Biochemist: The target is a bacterial hydroxylase: MQVPEHTIHYLEIVTPDVAAVRELYEQAYGWRFRPEPALGNAVVAELSNGSRCGIRAPLRDTEAPTVRTYLRVADLDQAAQRAQQLGAQLAIDRMELGAHGTIAIFQIGGIEQGLWQLPR

The starting binder is: QNKEEIEEFLKELKEYKEKSNDPEVIQRIIDLAEDYLENGKNGKKELKTLYSLAAIAVFFSDDEKENQ

This is the structural model for those sequences.
């Protein structure tokens, strides 16, 4: 199942207290997290709309807690170019994730916004 | 300067690559981290970006669903 284009495909939560954040989302929203063998003690939930949420610890003491989203796009290069035309700067033009698709990240207004092209 | 931090992260990534189901993806993250080490004075190269991509790449490279 895939979320609609230009909606959130992946929600990344970086927090020093993975257990507390996980428990809140499980109890309040019914999300079900499973552990993944990954960096930062990650846990991931698949949501009813086809999006996913990952919660992880900072990978270094200097990494600030944050919430970052990745929007589903049908054509990554076109979406990244459009963001640039509208005033964004690309932090990451294209990062291929093998069987999981391709990601870009742009910066505008002091925030970072991810784009995720799923494989077709 | 974040040199020591990136060098420690590179060591972890290289160790992870040896056990990864998709070492090419991990290598791309290693290459990106090396670029950050060499060009980390560029205002667009923030470590939080590297960490997000690395976590996602490592996380999804071991997804057993993709082996079927």
């Amino acid at each position: 199942m895939q979320v609609p284009e230009h909606t959130i495909h992946y929600l990344e939560i970086v927090t020093p207290d993975v257990a507390a954040v996980r428990e809140l989302y499980e109890q309040a929203y019914g999300w079900r997290f499973r552990p993944e063998p990954a960096l930062g003690n990650a846990v991931v939930a698949e949501l009813s709309n086809g999006s996913r949420c990952g919660i992880r610890a900072p990978l270094r003491d200097t990494e600030a807690p944050t919430v970052r989203t990745y929007l589903r796009v049908a054509d990554l290069d076109q979406a990244a170019q459009r963001a640039q035309q509208l005033g964004a700067q690309l932090a990451i033009d294209r990062m291929e994730l093998g069987a999981h698709g391709t990601i870009a990240i742009f910066q505008i207004g002091g925030i970072e916004q991810g784009l995720w092209q799923l494989p077709r | 300067q974040n040199k020591e931090e990136i060098e420690e992260f590179l060591k972890e990534l290289k160790e992870y690559k040896e056990k990864s189901n998709d070492p090419e993806v991990i290598q791309r993250i290693i290459d990106l981290a090396e670029d950050y080490l060499e060009n980390g004075k560029n205002g667009k190269k923030e470590l939080k970006t590297l960490y997000s991509l690395a976590a996602i790449a490592v996380f999804f490279s071991d997804d057993e669903k993709e082996n079927q």

Structural biologist: Every structure and outcome here is predicted, and none is measured.

Biochemist: The first round puts A54F into the binder's third helix, where Ala54 grazes target Leu39. Would that tighten or loosen the grip?

Structural biologist: Tighten it, by prediction, so this becomes the current lead. Phe54 rests against that leucine, probably burying hydrophobic surface that alanine can hardly reach.

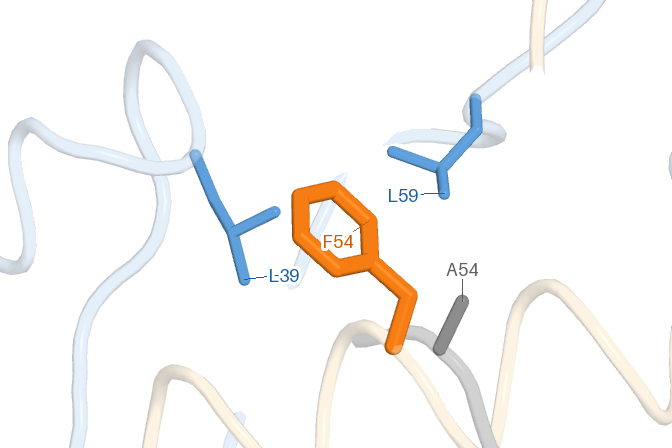
A54F near target Leu39 and Leu59, with the old side chain gray, the new one orange and target residues blue. Only one of the repeated predictions is pictured each time, with dashes for its possible hydrogen bonds; the text goes by what most predictions agree on, which may be fewer bonds.

Biochemist: Next is E8Q/F9W/L32F. In helix 1, Glu8 forms a salt bridge with target Arg60, and Phe9 brushes target Leu59 and Arg60. In helix 2, Leu32 skims target Ile92 and Met95. How does this variant compare?

Structural biologist: It is predicted to bind far more weakly. Trp9 meets target Arg60 and Phe32 target Ile92, but Gln8 loses the salt bridge and a backbone hydrogen bond, which may contribute.

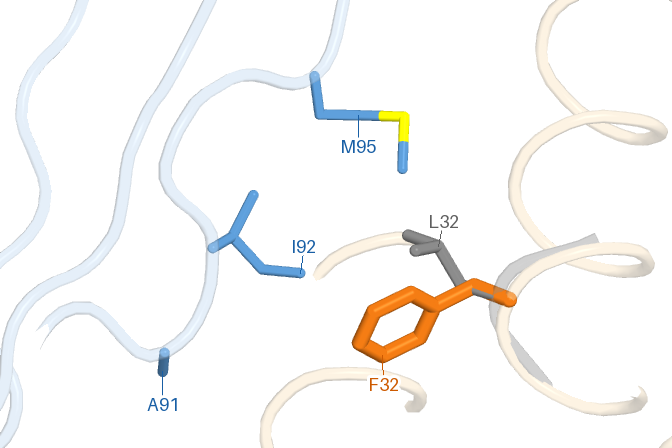
L32F beside target Ala91, Ile92 and Met95.

Biochemist: Is binding gained or reduced with E8Y/Y36L/K48N? Besides Glu8, this replaces Tyr36, which grazes target Ala91 and Ile92, and Lys48, which grazes target Glu63, Arg68 and Glu112.

Structural biologist: Neither, in the model, so the lead stays. Tyr8 lies against target Arg60, perhaps offsetting the lost salt bridge, while the other two positions have little contact to lose.

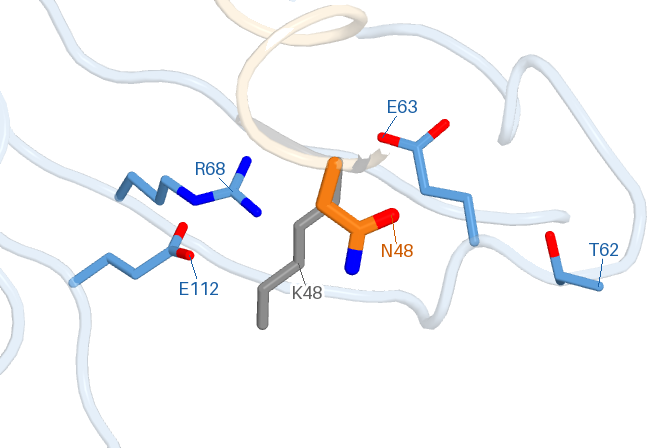
K48N near target Glu63, Arg68 and Glu112.

Biochemist: Binder Ile29, in helix 2, sits against target Met95. Would I29W tighten or loosen the grip?

Structural biologist: The prediction is a much looser grip. No reliable bound arrangement emerges, so contacts cannot explain it, though tryptophan may simply be too bulky.

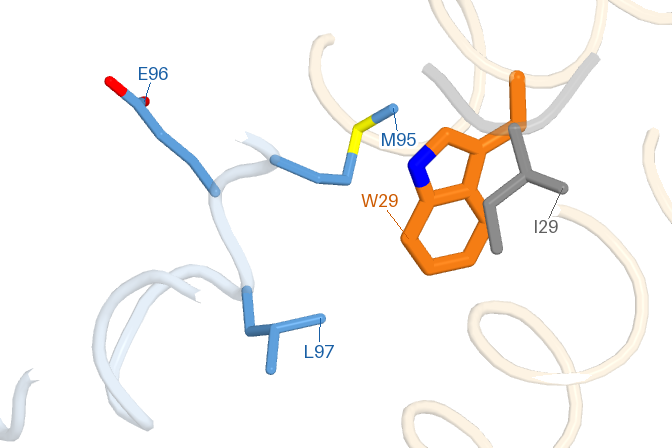
I29W with target Met95, Glu96 and Leu97.

Biochemist: Describe how Q1S/K45R/T49L binds. Gln1 has no lasting contact. In helix 3, Lys45 brushes target Gln107 and Glu112, while Thr49 touches target Ile92 and hydrogen-bonds to that glutamate.

Structural biologist: It is predicted to bind more tightly and becomes the current lead. Ser1 stays free, Arg45 hydrogen-bonds to target Gln107, and Leu49 nestles against target Ala91, Ile92 and Ile105. Binder Lys48 also gains a salt bridge to target Glu63. Leucine plausibly suits that nonpolar patch, but the credit belongs to the set.

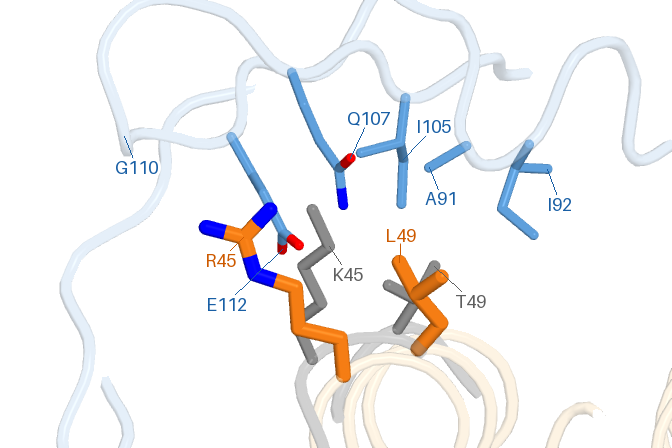
T49L and K45R near target Ala91, Ile92, Ile105 and Gln107.

Biochemist: Is binding gained or reduced with V58I/F59K/F60I, farther along helix 3? Val58 touches target Glu36 and Leu39, Phe59's partners include target Tyr10, Leu39 and Val44, and Phe60 meets target Tyr10, Arg52, His100 and Trp116.

Structural biologist: Reduced, as computed. Ile58 touches target Ala38 and Leu39, Lys59 pairs with target Glu36 but nears the target's positive Arg52, and Ile60 reaches only target Leu97 and His100. Lost hydrophobic packing may outweigh the new pairing.

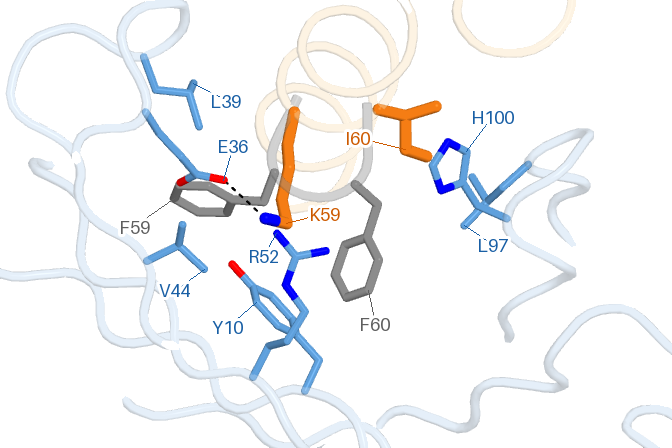
F59K and F60I with target Tyr10, Glu36, Arg52 and His100.

Biochemist: Would R28K/K48Y/I56W tighten or loosen the grip? Arg28 holds target Met95 and Glu96, Lys48 engages target Glu63, Ala64 and Thr66, and Ile56 sits among target Tyr10, Tyr70, Leu97 and Trp116.

Structural biologist: Loosen it, the model suggests. Lys28 keeps only target Met95, Tyr48 hydrogen-bonds to the target backbone, and Trp56 trades target Tyr70 for His100. Losing the salt bridges at 28 and 48 could matter, as could crowding at 56.

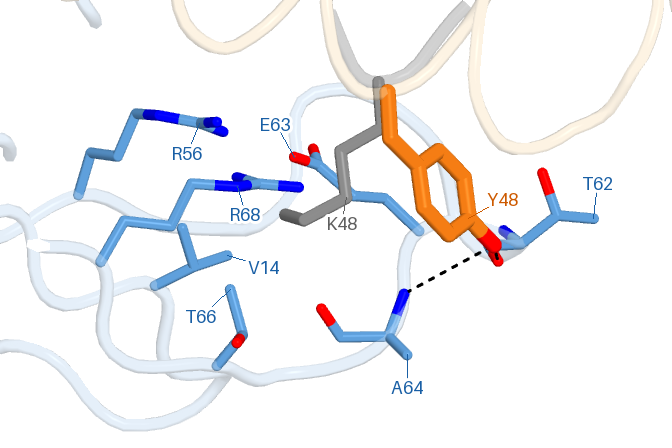
K48Y beside target Thr62, Glu63, Ala64 and Thr66.

Biochemist: How does E12A/V25L/F54M compare with the current lead? Binder Glu12 pairs with target Arg60, Val25 touches target Leu97, and Phe54 covers target Leu39.

Structural biologist: Its predicted binding is weaker. Leu25 keeps its partner, but Ala12 and Met54 both lose theirs, which probably accounts for the decline.

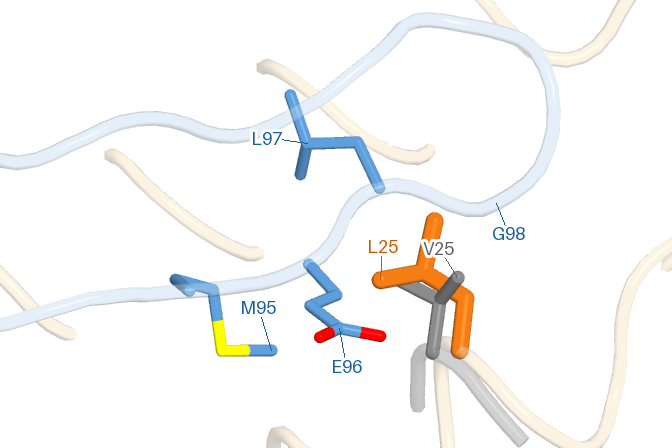
V25L near target Glu96 and Leu97.

Biochemist: Is binding gained or reduced with Y51F/F59I/D62S? Tyr51 lies along target Leu59, Arg60 and Glu63, Phe59 spreads over the patch around target Val44, and Asp62 engages target Arg52 and His100.

Structural biologist: Gained, by prediction, and all three mutations carry forward. Phe51 keeps the same neighbors, Ile59 settles on target Leu39 and Val44, and Ser62 hydrogen-bonds to target Glu36. Binder Leu53 also reaches target Ile103. Smaller side chains may seat the helix better, though their effects cannot be separated.

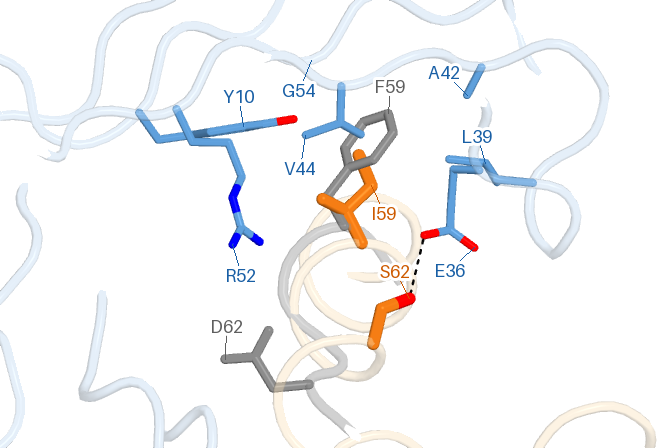
F59I and D62S with target Glu36, Leu39, Val44 and Arg52.

Biochemist: Would F9V/F51Y/F60A tighten or loosen the hold? Phe9 now touches target Leu59, Phe51 lies beside it, and Phe60 occupies the site around target Tyr10 and Trp116.

Structural biologist: Loosen it greatly, in the model. Val9 loses contact, Tyr51 keeps its partners, and Ala60 retains only target His100. Emptying that aromatic site is a likely contributor.

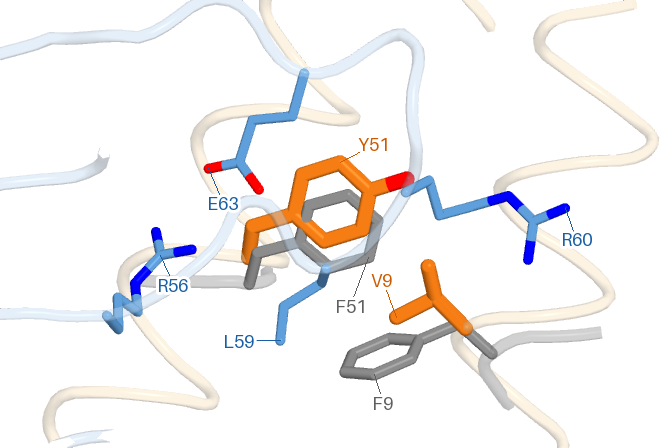
F51Y and F9V near target Leu59, Arg60 and Glu63.

Biochemist: Binder Arg28 touches target Met95 and holds target Glu96 through a salt bridge and a hydrogen bond to its backbone. How does R28N bind?

Structural biologist: About as well as the current lead, by prediction, so arginine stays. Asn28 preserves the methionine contact and the hydrogen bond, suggesting the salt bridge is dispensable.

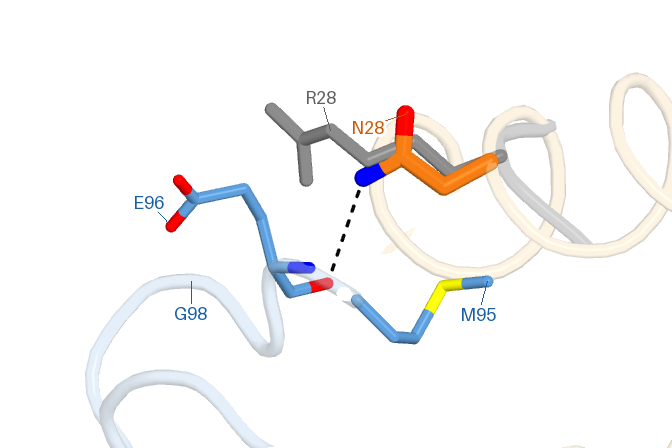
R28N beside target Met95 and Glu96.

Biochemist: Binder Asp63 pairs with target Arg52 and touches His100, close to the target's negative Glu46. Is binding gained or reduced with D63A?

Structural biologist: Neither; computed binding is about unchanged, and the lead stands. Ala63 merely grazes the arginine. Removing an attraction and a repulsion together may even out.

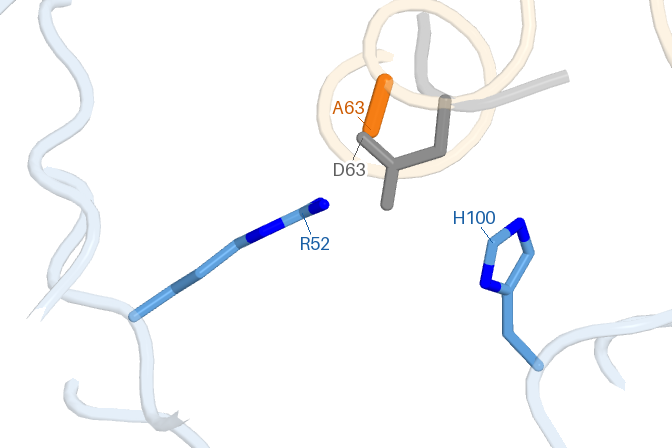
D63A near target Arg52 and His100.

Biochemist: Binder Ile56 fits against target Tyr10, Tyr70 and Trp116. Would I56F tighten or loosen the grip?

Structural biologist: It is predicted to loosen it sharply. Phe56 adds target Leu97 and Ile103, but binder Lys48 loses its salt bridge to target Glu63. Like tryptophan earlier, the ring may be too large for the helix to sit well.

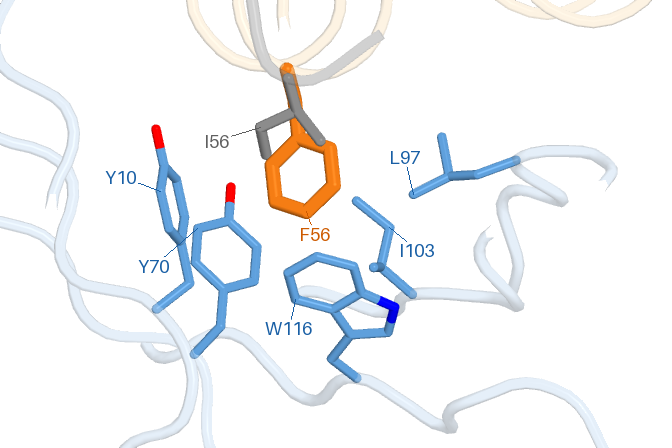
I56F among target Tyr10, Tyr70, Leu97, Ile103 and Trp116.

Biochemist: Describe how Y16W/Y36V/F60M compares. Tyr16 skims target Ala38, Tyr36 skims target Ala91 and Ile92, and Phe60 fills its aromatic site.

Structural biologist: It binds more weakly in the model. Trp16 leans on target Ala38, Val36 has no lasting contact, and Met60 keeps phenylalanine's partners. These contacts offer no clear explanation, although methionine may match aromatic neighbors less well.

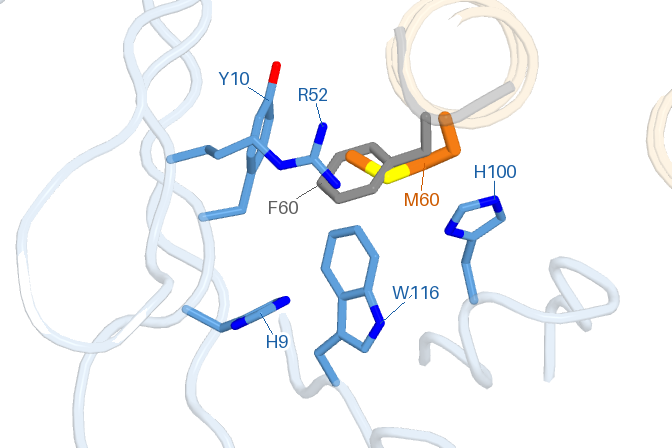
F60M among target Tyr10, Arg52, His100 and Trp116.

Biochemist: Binder Glu64 only brushes target His100. Is binding gained or reduced with E64P?

Structural biologist: Neither, by prediction, so it is not kept. Pro64 makes no stable contact, and may be tolerated because it falls near the helix's end.

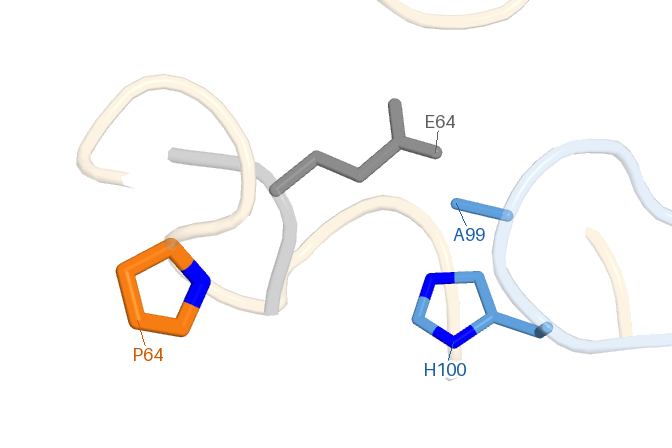
E64P near target Ala99 and His100.

Biochemist: Would E12W/V25H/S52H tighten or loosen the grip? Binder Glu12 pairs with target Arg60, Val25 touches target Leu97, and Ser52 hydrogen-bonds to the target's own Glu12 and Arg68.

Structural biologist: Loosen it considerably, as computed. Trp12 loses the salt bridge, although His25 adds a hydrogen bond to target Glu96's backbone and His52 one to target Arg56. Binder Lys48 parts from target Glu63, so His52 may be crowding this polar cluster.

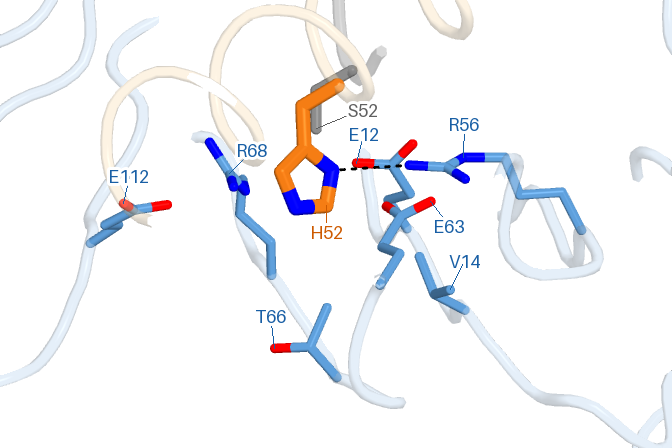
S52H with target Glu12, Arg56, Glu63 and Arg68.

Biochemist: Back at binder Glu64, on the fringe of target His100, how does E64L compare?

Structural biologist: Its expected binding roughly matches the current lead, which stays. Leu64 also just grazes the histidine, so this position probably contributes little.

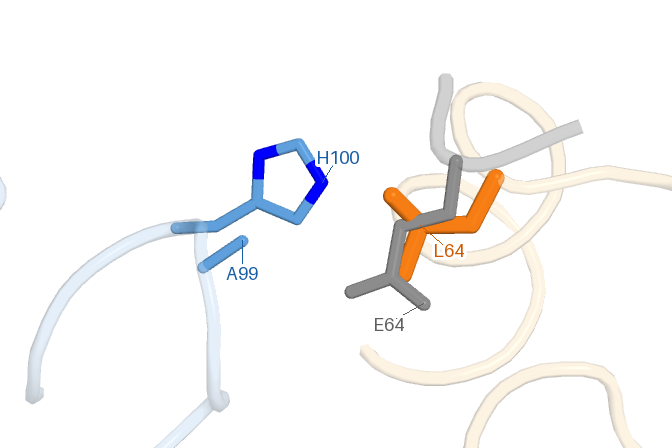
E64L near target Ala99 and His100.

Biochemist: Is binding gained or reduced with R28M/A55D/D63S? Arg28 holds target Glu96, Ala55 sits against target Arg56, and Asp63 pairs with target Arg52.

Structural biologist: Greatly reduced in the prediction, and the binder docks differently. Met28 meets target Ile92 and Asp93, Ser63 meets target Ala38, and Asp55 lands near the target's negative Glu63. Since 28 and 63 each tolerate another substitution, Asp55 is the main suspect, though unproven.

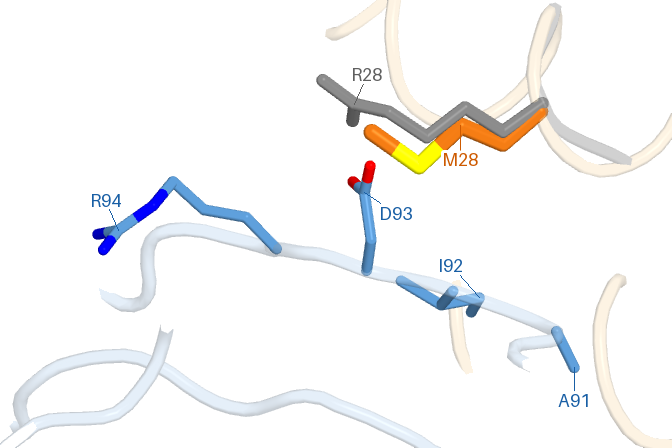
R28M near target Ile92 and Asp93, with the old binder laid onto the new pose.

Biochemist: Binder Ser52 hydrogen-bonds to target Glu12 and Arg68. Would S52E tighten or loosen the grip?

Structural biologist: Loosen it, the model says. Glu52 forms salt bridges with target Arg56 and Arg68, but approaches target Glu12, and binder Lys48 again loses target Glu63. Repulsion and extra bulk may outweigh the new attractions.

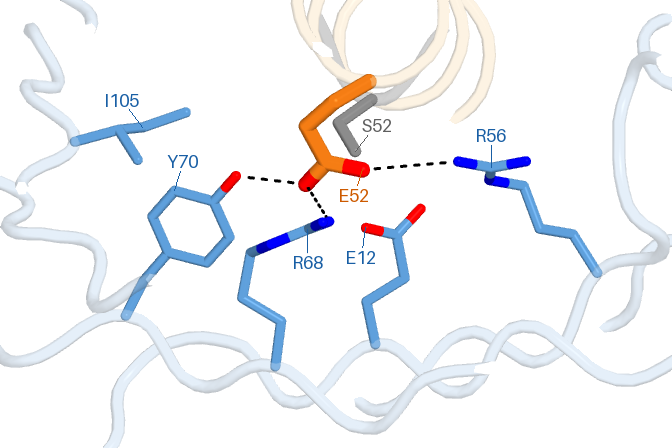
S52E among target Glu12, Arg56, Arg68 and Tyr70.

Biochemist: Which design is best overall?

Structural biologist: The one carrying Q1S/K45R/T49L/Y51F/A54F/F59I/D62S, with a confidently modelled interface and far better predicted binding than the start: SNKEEIEEFLKELKEYKEKSNDPEVIQRIIDLAEDYLENGKNGKRELKLLFSLFAIAVIFSSDEKENQ

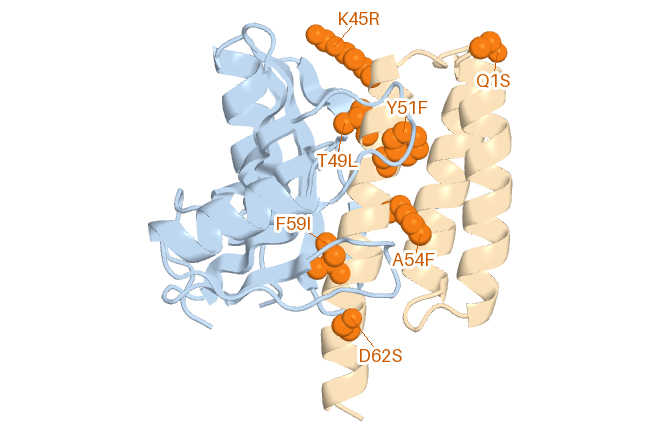
The final complex, with the target pale blue, the binder pale orange and side chains that differ from the start as orange spheres.

Biochemist: What does this target want from a binder?

Structural biologist: The predictions favor a third helix with closely fitted hydrophobic side chains. Binder Leu49 and Leu53 cover the patch around target Ile92, Phe51 lies along target Leu59, and Phe54 and Ile59 meet target Leu39. Against target Tyr10 and Trp116, the preference is isoleucine at 56 and probably phenylalanine at 60, though the latter is never changed alone.

They also favor well-placed polar groups: a small Ser52 between opposite target charges, Lys48 by target Glu63, Arg45 by target Gln107 and Ser62 by target Glu36. From the other helices, binder Glu12 pairs with target Arg60, and Val25 and Arg28 cover target Met95 to Leu97.

Binder positions 28, 63 and 64 allow some variation. The predictions argue against aromatic bulk at 29 or 56, larger residues at 52 and, less certainly, a negative charge at 55. At 52 and 56, fit appears to matter more than added contacts.